# Reading a Binder Through Its Changes: A Minibinder Against a COQ10 START Domain Protein

The target is a coenzyme Q-binding protein, COQ10 START domain-containing, from a Gammaproteobacteria bacterium.

Target sequence: MYSLEVFYQVYKSNACCINFYQSTFLQLKKIIKEEIYLNAKITDIFRLIENYEDYENFIPGCKSSSKKVISESVSQGTLNFEFLNKRYTFVSLNNSTEDRIEMKQLEGPFKSFFAHWKFESTDELKTKVQFYAEFETGFVMSVILNDFMINNLKDLMIHTLKKQLNI

Starting binder, the first reference: MKKSFQEVYAKAQKKLLKKAERSDREADRIEERLEEAKNSNDGDEIRRLEREAKKIYRDYQEAKEEFYEEVDEAKRREKQ

Modelled complex:
Amino acid sequence: MYSLEVFYQVYKSNACCINFYQSTFLQLKKIIKEEIYLNAKITDIFRLIENYEDYENFIPGCKSSSKKVISESVSQGTLNFEFLNKRYTFVSLNNSTEDRIEMKQLEGPFKSFFAHWKFESTDELKTKVQFYAEFETGFVMSVILNDFMINNLKDLMIHTLKKQLNI
Amino acid sequence: MKKSFQEVYAKAQKKLLKKAERSDREADRIEERLEEAKNSNDGDEIRRLEREAKKIYRDYQEAKEEFYEEVDEAKRREKQ
């Protein structure tokens, strides 16, 4: 694990300047963290979130979505978006365990993308849900996924989950 | 003659999008030249490209700040 100070010292080295340059100056990094408590069982929440083929019904700009099962714990999701009359396809590799869903971009508009959901029962019928995402974009995608749009997506996701769970 | 938040947001976003498209094209050119400079071990060219990248980033950040200022002002007016 490297700090910014370590990257700065390595940056002065010829051997590492190019990698640091590509990661630092031409990439726009965002981190999303959310934690909520839902009055629902882990299994019910997990099922809703893993059902990528329904994402077209509640994610703004998502025009179609599909899922290809690869193995018991691994699937490929395809999401098609339209923003500002431009179309984007996001293909992800998704790895599910009992209490976690991890997502990585295989193909899409991000320079990099990783996300995960974590679930923890706090009592018999209440679950803590944690969402984490980190991604890097170019400038155009940064305009589309600005802070205003990200907040709207967060609110809509929370609202949709509660509605589907009848809570 | 009040403009809606949606109208202000759409105009501001279109301006920023044009800047972002130019910035992406300039960034792609820099990345291409950087790959060439890396392959030839041209340290002077690498440093020049770093300066160009910082300028692109800075110019974009200025345009982004203008976008948020316009949008935040319109949001405040809509709530009052």

Every structure and every effect described here was computed with a structure prediction model, and none has been confirmed by experiment.

## 1. L17N/E21Q/L34A

All three changes fell in the binder's first helix. L17 rested on target residues L84 and V140, E21 formed a salt bridge with target K86 and also touched V140, and L34 had no steady contact.

L17N/E21Q/L34A: a worse binder, by prediction, so the reference stayed as it was. N17 made only light contact with V140 and V143, and Q21 kept V140 but lost the salt bridge. The binder also shifted, and Y9 and Q13 lost their contacts with F148 and L84. A likely reason is that polar N suits this nonpolar patch poorly and neutral Q cannot pair with the charge of K86, though the variant does not separate the two.

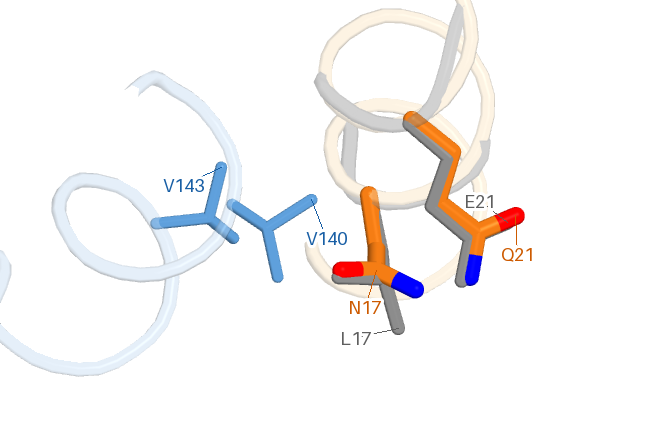
L17N and E21Q near target residues V140 and V143, with the old side chains in gray, the new ones in orange and the target in blue. Dashes in these pictures mark polar contacts in a single prediction; some don't hold up in repeat predictions, and the text doesn't count them.

## 2. D24M

D24, in the first helix, hydrogen-bonded to the backbone of target residues F139 and V140 and lay against both.

Predicted outcome of D24M: strongly destabilizes the complex with the target. The reference was kept. The model gave no reliable placement for this variant, so M24's contacts cannot be read. Nonpolar M cannot replace the hydrogen bonds of D, which probably explains much of the loss.

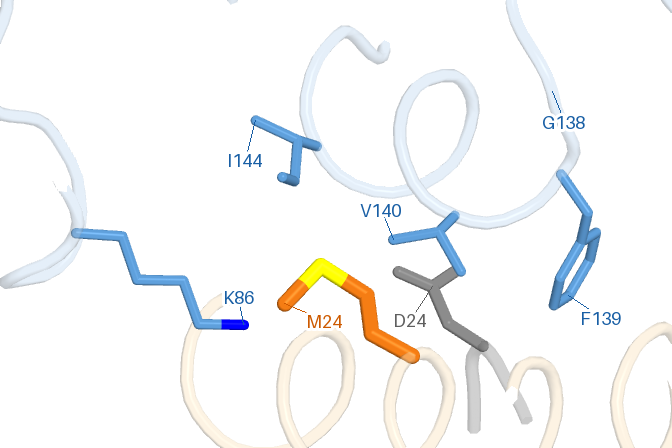
D24M beside target residues K86, G138, F139, V140 and I144.

## 3. Y9I/L16F/E50F

Y9 and L16 sat in the first helix, E50 in the second. Y9 hydrogen-bonded to target N146 and touched F148, L16 touched V143, and E50 had no steady contact.

Binding of the binder after Y9I/L16F/E50F was predicted to be worse than that of the reference, which therefore remained in place. I9 still met F148 but lost the hydrogen bond to N146, F16 still met V143, and F50 gained contact with Y21. Elsewhere, L17 gained V143 while Y60 lost it. The missing hydrogen bond may have contributed, but three changes came together and none can be blamed alone.

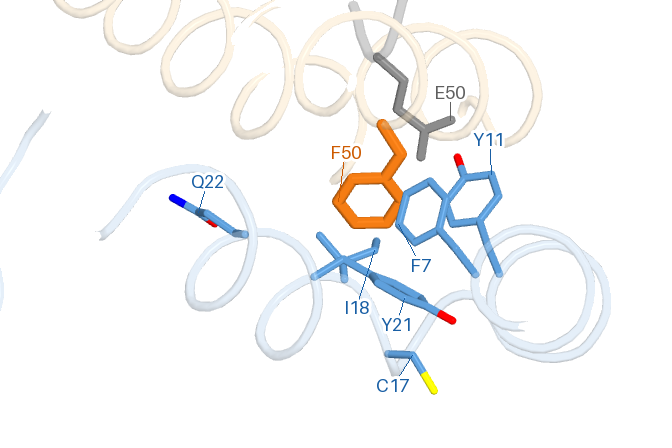
E50F near target residues F7, Y11, C17, I18, Y21 and Q22.

## 4. E50V

This variant changed position 50 alone. E50, in the second helix, had no steady contact with the target.

With E50V, the predicted affinity of the binder for the target rose, and V50 was carried forward into a new reference. V50 now rested against target Y21. A compact nonpolar side chain probably suits the aromatic ring there better than a charged one that was touching nothing.

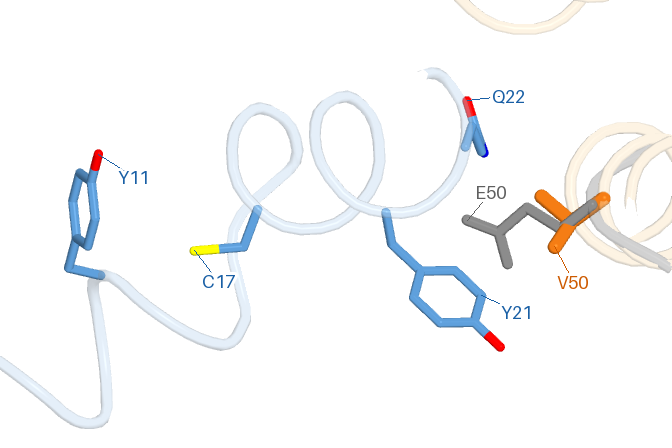
E50V near target residues Y11, C17, Y21 and Q22.

## 5. E73A

E73, in the second helix, had no steady contact with the target.

When E73A was introduced, the complex with the target was predicted to be no different, and the reference stayed. A73 had no steady contact either. Removing a charge that met nothing on the target would be expected to matter little.

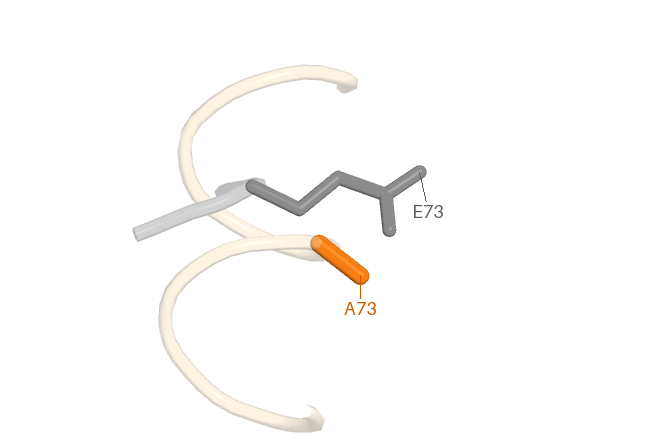
E73A, with no target residue close enough to be drawn.

## 6. A27G/I56V/F67L

A27, in the first helix, lightly touched target residues L26 and F139. In the second helix, I56 lay against F139, and F67 met N146 and F148.

A27G/I56V/F67L: a worse binder, according to the model, and the reference was unchanged. G27 and L67 had no steady contact, and V56 only grazed F139. The binder shifted, and Y9 and Q13 lost their contacts too. All three replacements were smaller than the originals, so lost nonpolar contact is the likely theme, without showing which change mattered most.

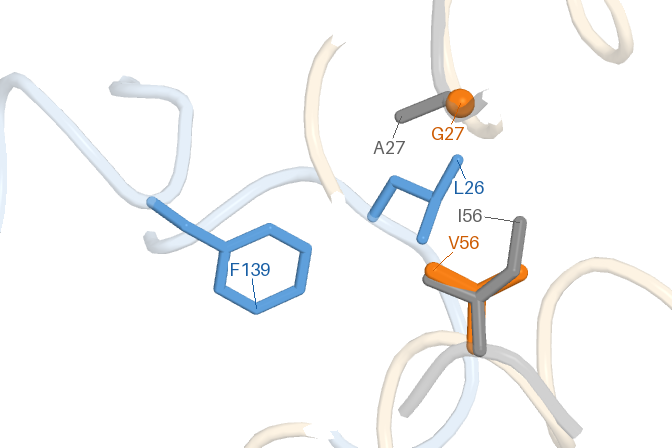
I56V and A27G near target residues L26 and F139, with the old binder laid onto the new pose.

## 7. D24Y/A53Y/Y57I

D24 still held the backbone of target residues F139 and V140, and also touched G138. In the second helix, A53 rested on L26, and Y57 on F25 and L28.

Predicted outcome of D24Y/A53Y/Y57I: severely destabilizes the complex with the target. The reference held. No trustworthy placement emerged, so the new contacts are unknown. Loss of the acid at position 24 is a plausible contributor, but the other two changes cannot be excluded.

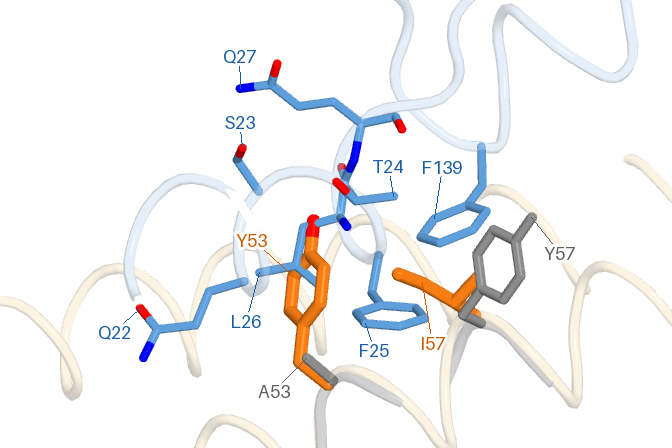
Y57I and A53Y near target residues Q22, S23, T24, F25, L26, Q27 and F139, with the variant laid onto the earlier pose.

## 8. D24I

Here position 24 changed alone, from the same D24 that hydrogen-bonded to the backbone of target residues F139 and V140.

Binding of the binder after D24I was predicted to be far worse than that of the reference, which was retained. Again the model could not place the variant reliably. I is nonpolar and cannot hydrogen-bond through its side chain, the same likely deficit as M.

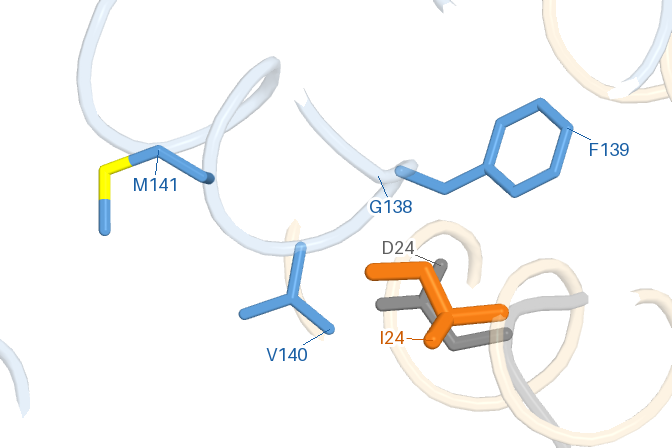
D24I near target residues G138, F139, V140 and M141, with the variant laid onto the earlier pose.

## 9. K54F/F67H/V71L

All three sat in the second helix. K54 touched target residues Y21 and F25, F67 met N146 and F148, and V71 met F148.

With K54F/F67H/V71L, the predicted affinity of the binder for the target fell, and the reference did not change. F54 reached F7, F20 and F25, but H67 and L71 had no steady contact. The pose shifted: E31 and L34 gained Y21 and I46 gained N14, while Q13, Y57 and Y68 each lost a contact. The new aromatic contacts apparently did not make up for those lost around F148.

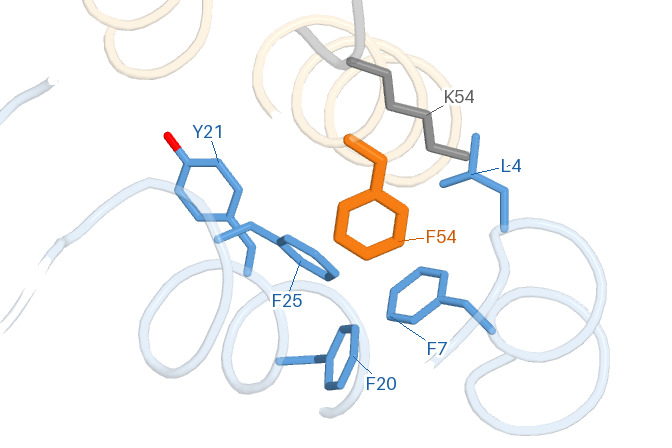
K54F near target residues L4, F7, F20, Y21 and F25.

## 10. Y9R/L34T/V50I

Y9 hydrogen-bonded to target N146 and touched F148, L34 lightly touched Q22, and V50 rested on Y21.

When Y9R/L34T/V50I was introduced, the complex with the target was predicted to be about as tight as before, so the reference stayed. R9 had no steady contact. T34 touched I18 and hydrogen-bonded to Y21, I50 kept Y21, and I46 gained N14. F67 lost N146, and Y68 lost D147. Gains near Y21 may have offset losses at the other end.

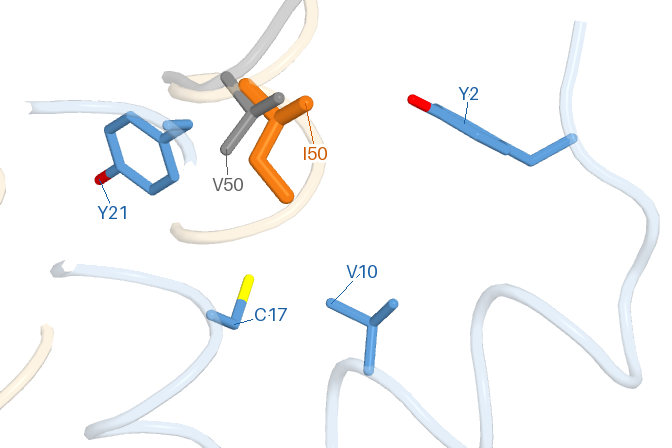
V50I near target residues Y2, V10, C17 and Y21, with the old binder laid onto the new pose.

## 11. D24F/K54R/I56L

D24 held the backbone of target residues F139 and V140, K54 touched Y21 and F25, and I56 touched F139.

D24F/K54R/I56L: a far worse binder, in the model's estimate. The reference remained. No dependable pose was obtained, so the new contacts cannot be described. F, like the other nonpolar replacements, cannot supply D24's hydrogen bonds, but the variant does not isolate that change.

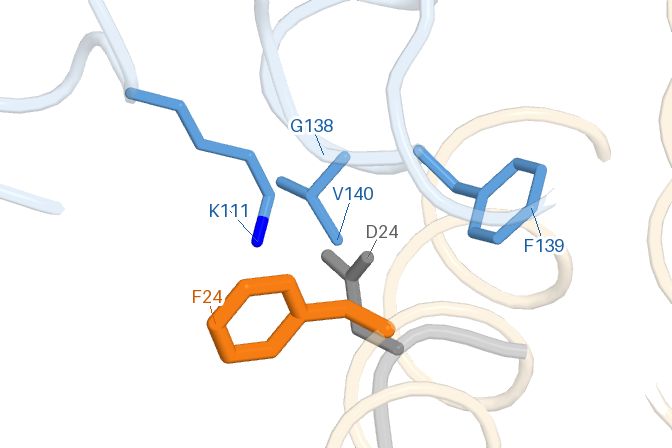
D24F near target residues K111, G138, F139 and V140, with the variant laid onto the earlier pose.

## 12. D24N

This single change replaced D24 with its neutral, similarly sized relative. D24's hydrogen bonds to the backbone of target residues F139 and V140 were the contacts at stake.

Predicted outcome of D24N: destabilizes the complex with the target. The reference was not replaced. N24 kept only light contact with F139. E21 lost V140 and I56 lost F139, despite new contacts from L34 and A53 to Y21 and from I46 to N14. N is polar, so polarity alone was evidently not enough; the negative charge of D probably matters.

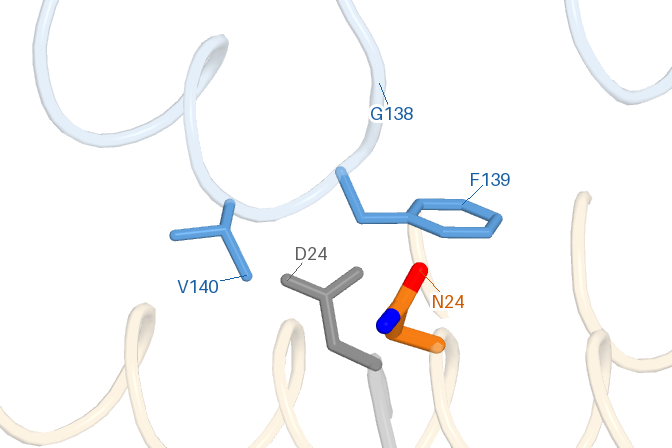
D24N near target residues G138, F139 and V140.

## 13. A20L/E21I/A27N

These changes lined the first helix. A20 rested on target residues F139 and V140, E21 paired with K86 and touched V140, and A27 lightly touched L26 and F139.

Binding of the binder after A20L/E21I/A27N was predicted to be far worse than that of the reference, which was kept. The pose was too uncertain to read contacts. Larger L may crowd the site of A20, and I cannot pair with K86, but the contributions remain tangled.

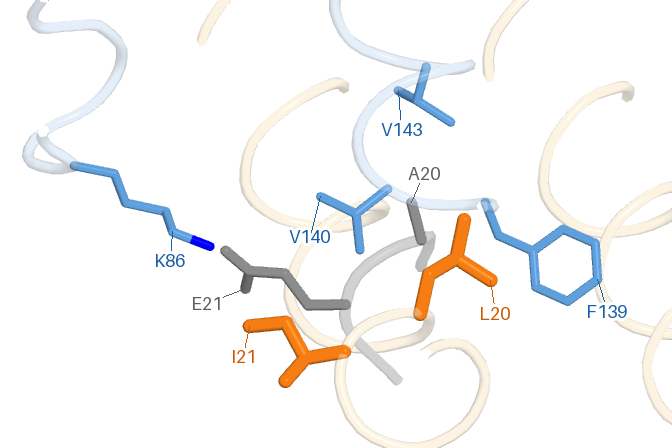
A20L and E21I near target residues K86, F139, V140 and V143.

## 14. A27E/Y57E/Y68R

A27 lightly touched target residues L26 and F139, Y57 rested on F25 and L28, and Y68 hydrogen-bonded to the backbone of D147 while touching D147 and F148.

With A27E/Y57E/Y68R, the predicted affinity of the binder for the target stayed about where it was, and so did the reference. E27 touched F25 and formed a salt bridge with K111, and E57 touched F25 and Q27, with a hydrogen bond to Q27. R68 had no steady contact. In a shifted pose, I30 and L34 gained Y21 and N41 hydrogen-bonded to N14, while Y9 and F67 lost contacts. New polar contacts may have balanced the losses.

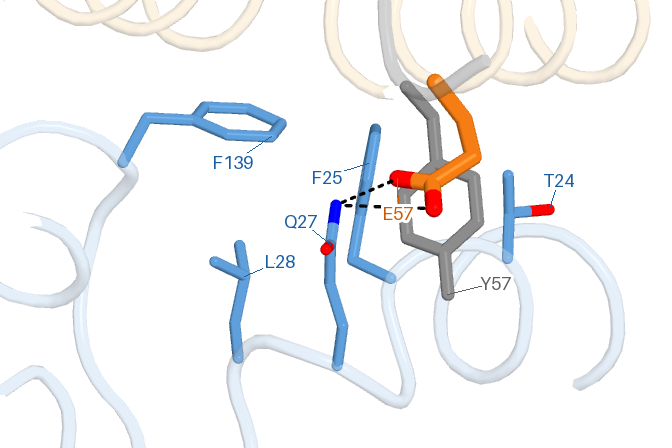
Y57E near target residues T24, F25, Q27, L28 and F139.

## 15. E31Q/Y57R/D72N

E31, in the first helix, touched target L26 and formed a salt bridge with K111. In the second helix, Y57 rested on F25 and L28, and D72 lightly touched F148.

When E31Q/Y57R/D72N was introduced, the complex with the target was predicted to be tighter, and all three changes entered the new reference. R57 hydrogen-bonded to the backbone of T24 and Q27 while keeping F25 and L28. Q31 had no steady contact, N72 was little changed, and A27 gained L26. The long, polar R plausibly helped, though the variant does not isolate it.

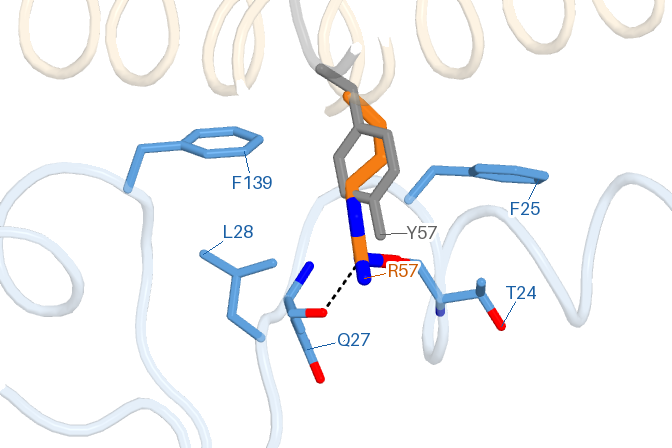
Y57R near target residues T24, F25, Q27, L28 and F139.

## 16. L16T/R57I/Y60F

L16 touched target V143. R57 held the backbone of T24 and Q27 and touched F25 and L28. Y60 touched L28, F139 and V143 and hydrogen-bonded to S142.

L16T/R57I/Y60F: a worse binder, as predicted by the model, leaving the reference in place. T16 kept V143, but I57 only brushed T24 and F25, and F60 lost L28 and S142. N72 gained F148, while Q13, K54 and F67 each lost a contact. Neither I nor F can hydrogen-bond through its side chain, which probably accounts for part of the drop.

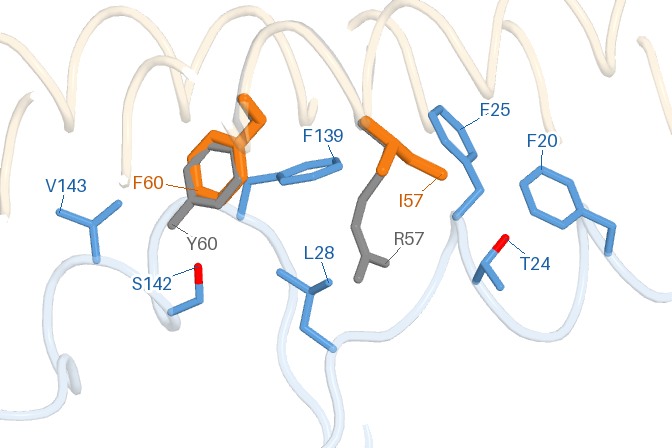
Y60F and R57I near target residues F20, T24, F25, L28, F139, S142 and V143.

## 17. K54A

K54, in the second helix, now touched only target F25.

Predicted outcome of K54A: leaves the complex with the target essentially unchanged. The reference kept K54. A54 still met F25, and Q31 gained Q22. Contact with F25 apparently did not depend on a long, charged side chain.

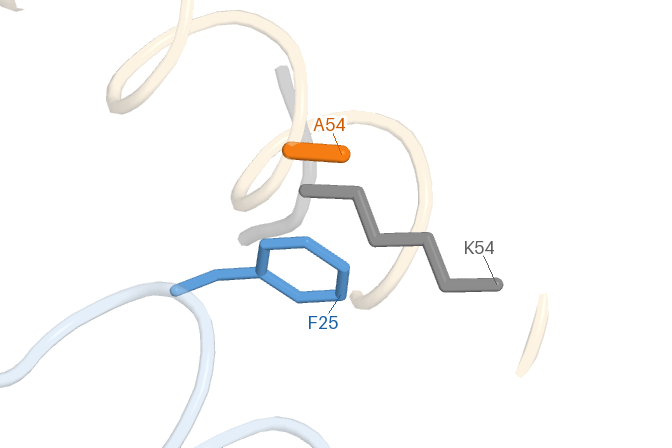
K54A near target residue F25.

## 18. V50E/K64E/V71A

All three sat in the second helix. V50 now only lightly touched target I18, K64 had no steady contact, and V71 rested on F148.

Binding of the binder after V50E/K64E/V71A was predicted to be better than that of the reference, so the three changes were adopted. E50 hydrogen-bonded to Y21 and S23, E64 hydrogen-bonded to S142, and A71 kept F148. Q13 gained V143, and Q31 gained Q22 and a hydrogen bond to the backbone of Y21; I46 lost I18, and Y60 lost S142. The new polar contacts are a likely source of the gain, shared among changes that cannot be separated.

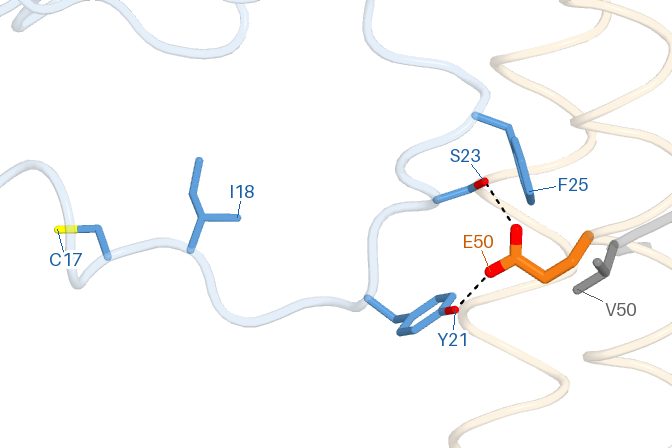
V50E near target residues C17, I18, Y21, S23 and F25.

## The best design

The variant from trial 18 was the best overall, predicted to bind far better than the starting design. It differs from the start by E31Q, Y57R, D72N, K64E and V71A; position 50 returned to its original E.

Final binder: MKKSFQEVYAKAQKKLLKKAERSDREADRIQERLEEAKNSNDGDEIRRLEREAKKIRRDYQEAEEEFYEEANEAKRREKQ

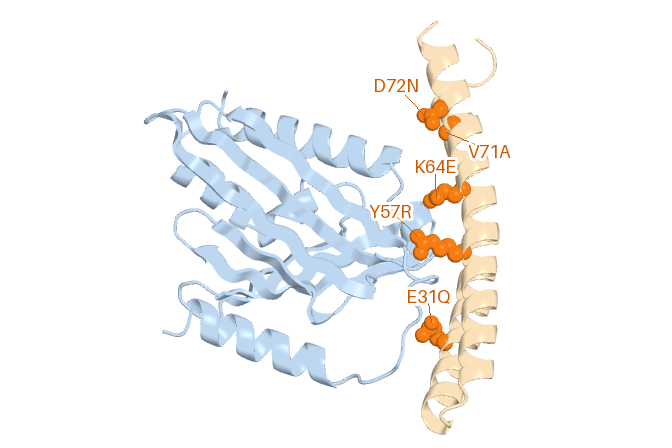
The whole final complex, with the target in pale blue, the binder in pale orange and the side chains that differ from the start as orange spheres.

## What this target wants from a binder

The clearest preference is for D at binder position 24, facing the backbone of target residues F139 and V140. M, I and N each lowered predicted binding on their own, N less severely, and Y and F appeared only in much weaker groups. Around it, the predictions favor small A20 and nonpolar L17 against F139 and V140, and acidic E21 opposite K86. The evidence for these three comes from grouped changes.

Along the target's T24 to Q27 loop, position 57 favors a long polar side chain. R came with a gain and E with no clear change, while I appeared only in weaker groups. Position 50 depends on its surroundings: V helped alone in the early design, yet E came with a gain later, when it reached Y21 and S23. E64, facing S142, arrived in that same group.

Near F148, the predictions favor aromatic F67 and a small residue at 71, since L and H at 67 and L at 71 all came with losses. Y9 and Y68 look more replaceable, as R at either position came in groups that held steady. K54 could be trimmed to A without clear cost.

What to avoid, then, is losing the acid at 24, placing a nonpolar side chain at 57, or giving up the nonpolar contacts around F148. These are preferences of a model, and only experiment can show whether any of these designs binds.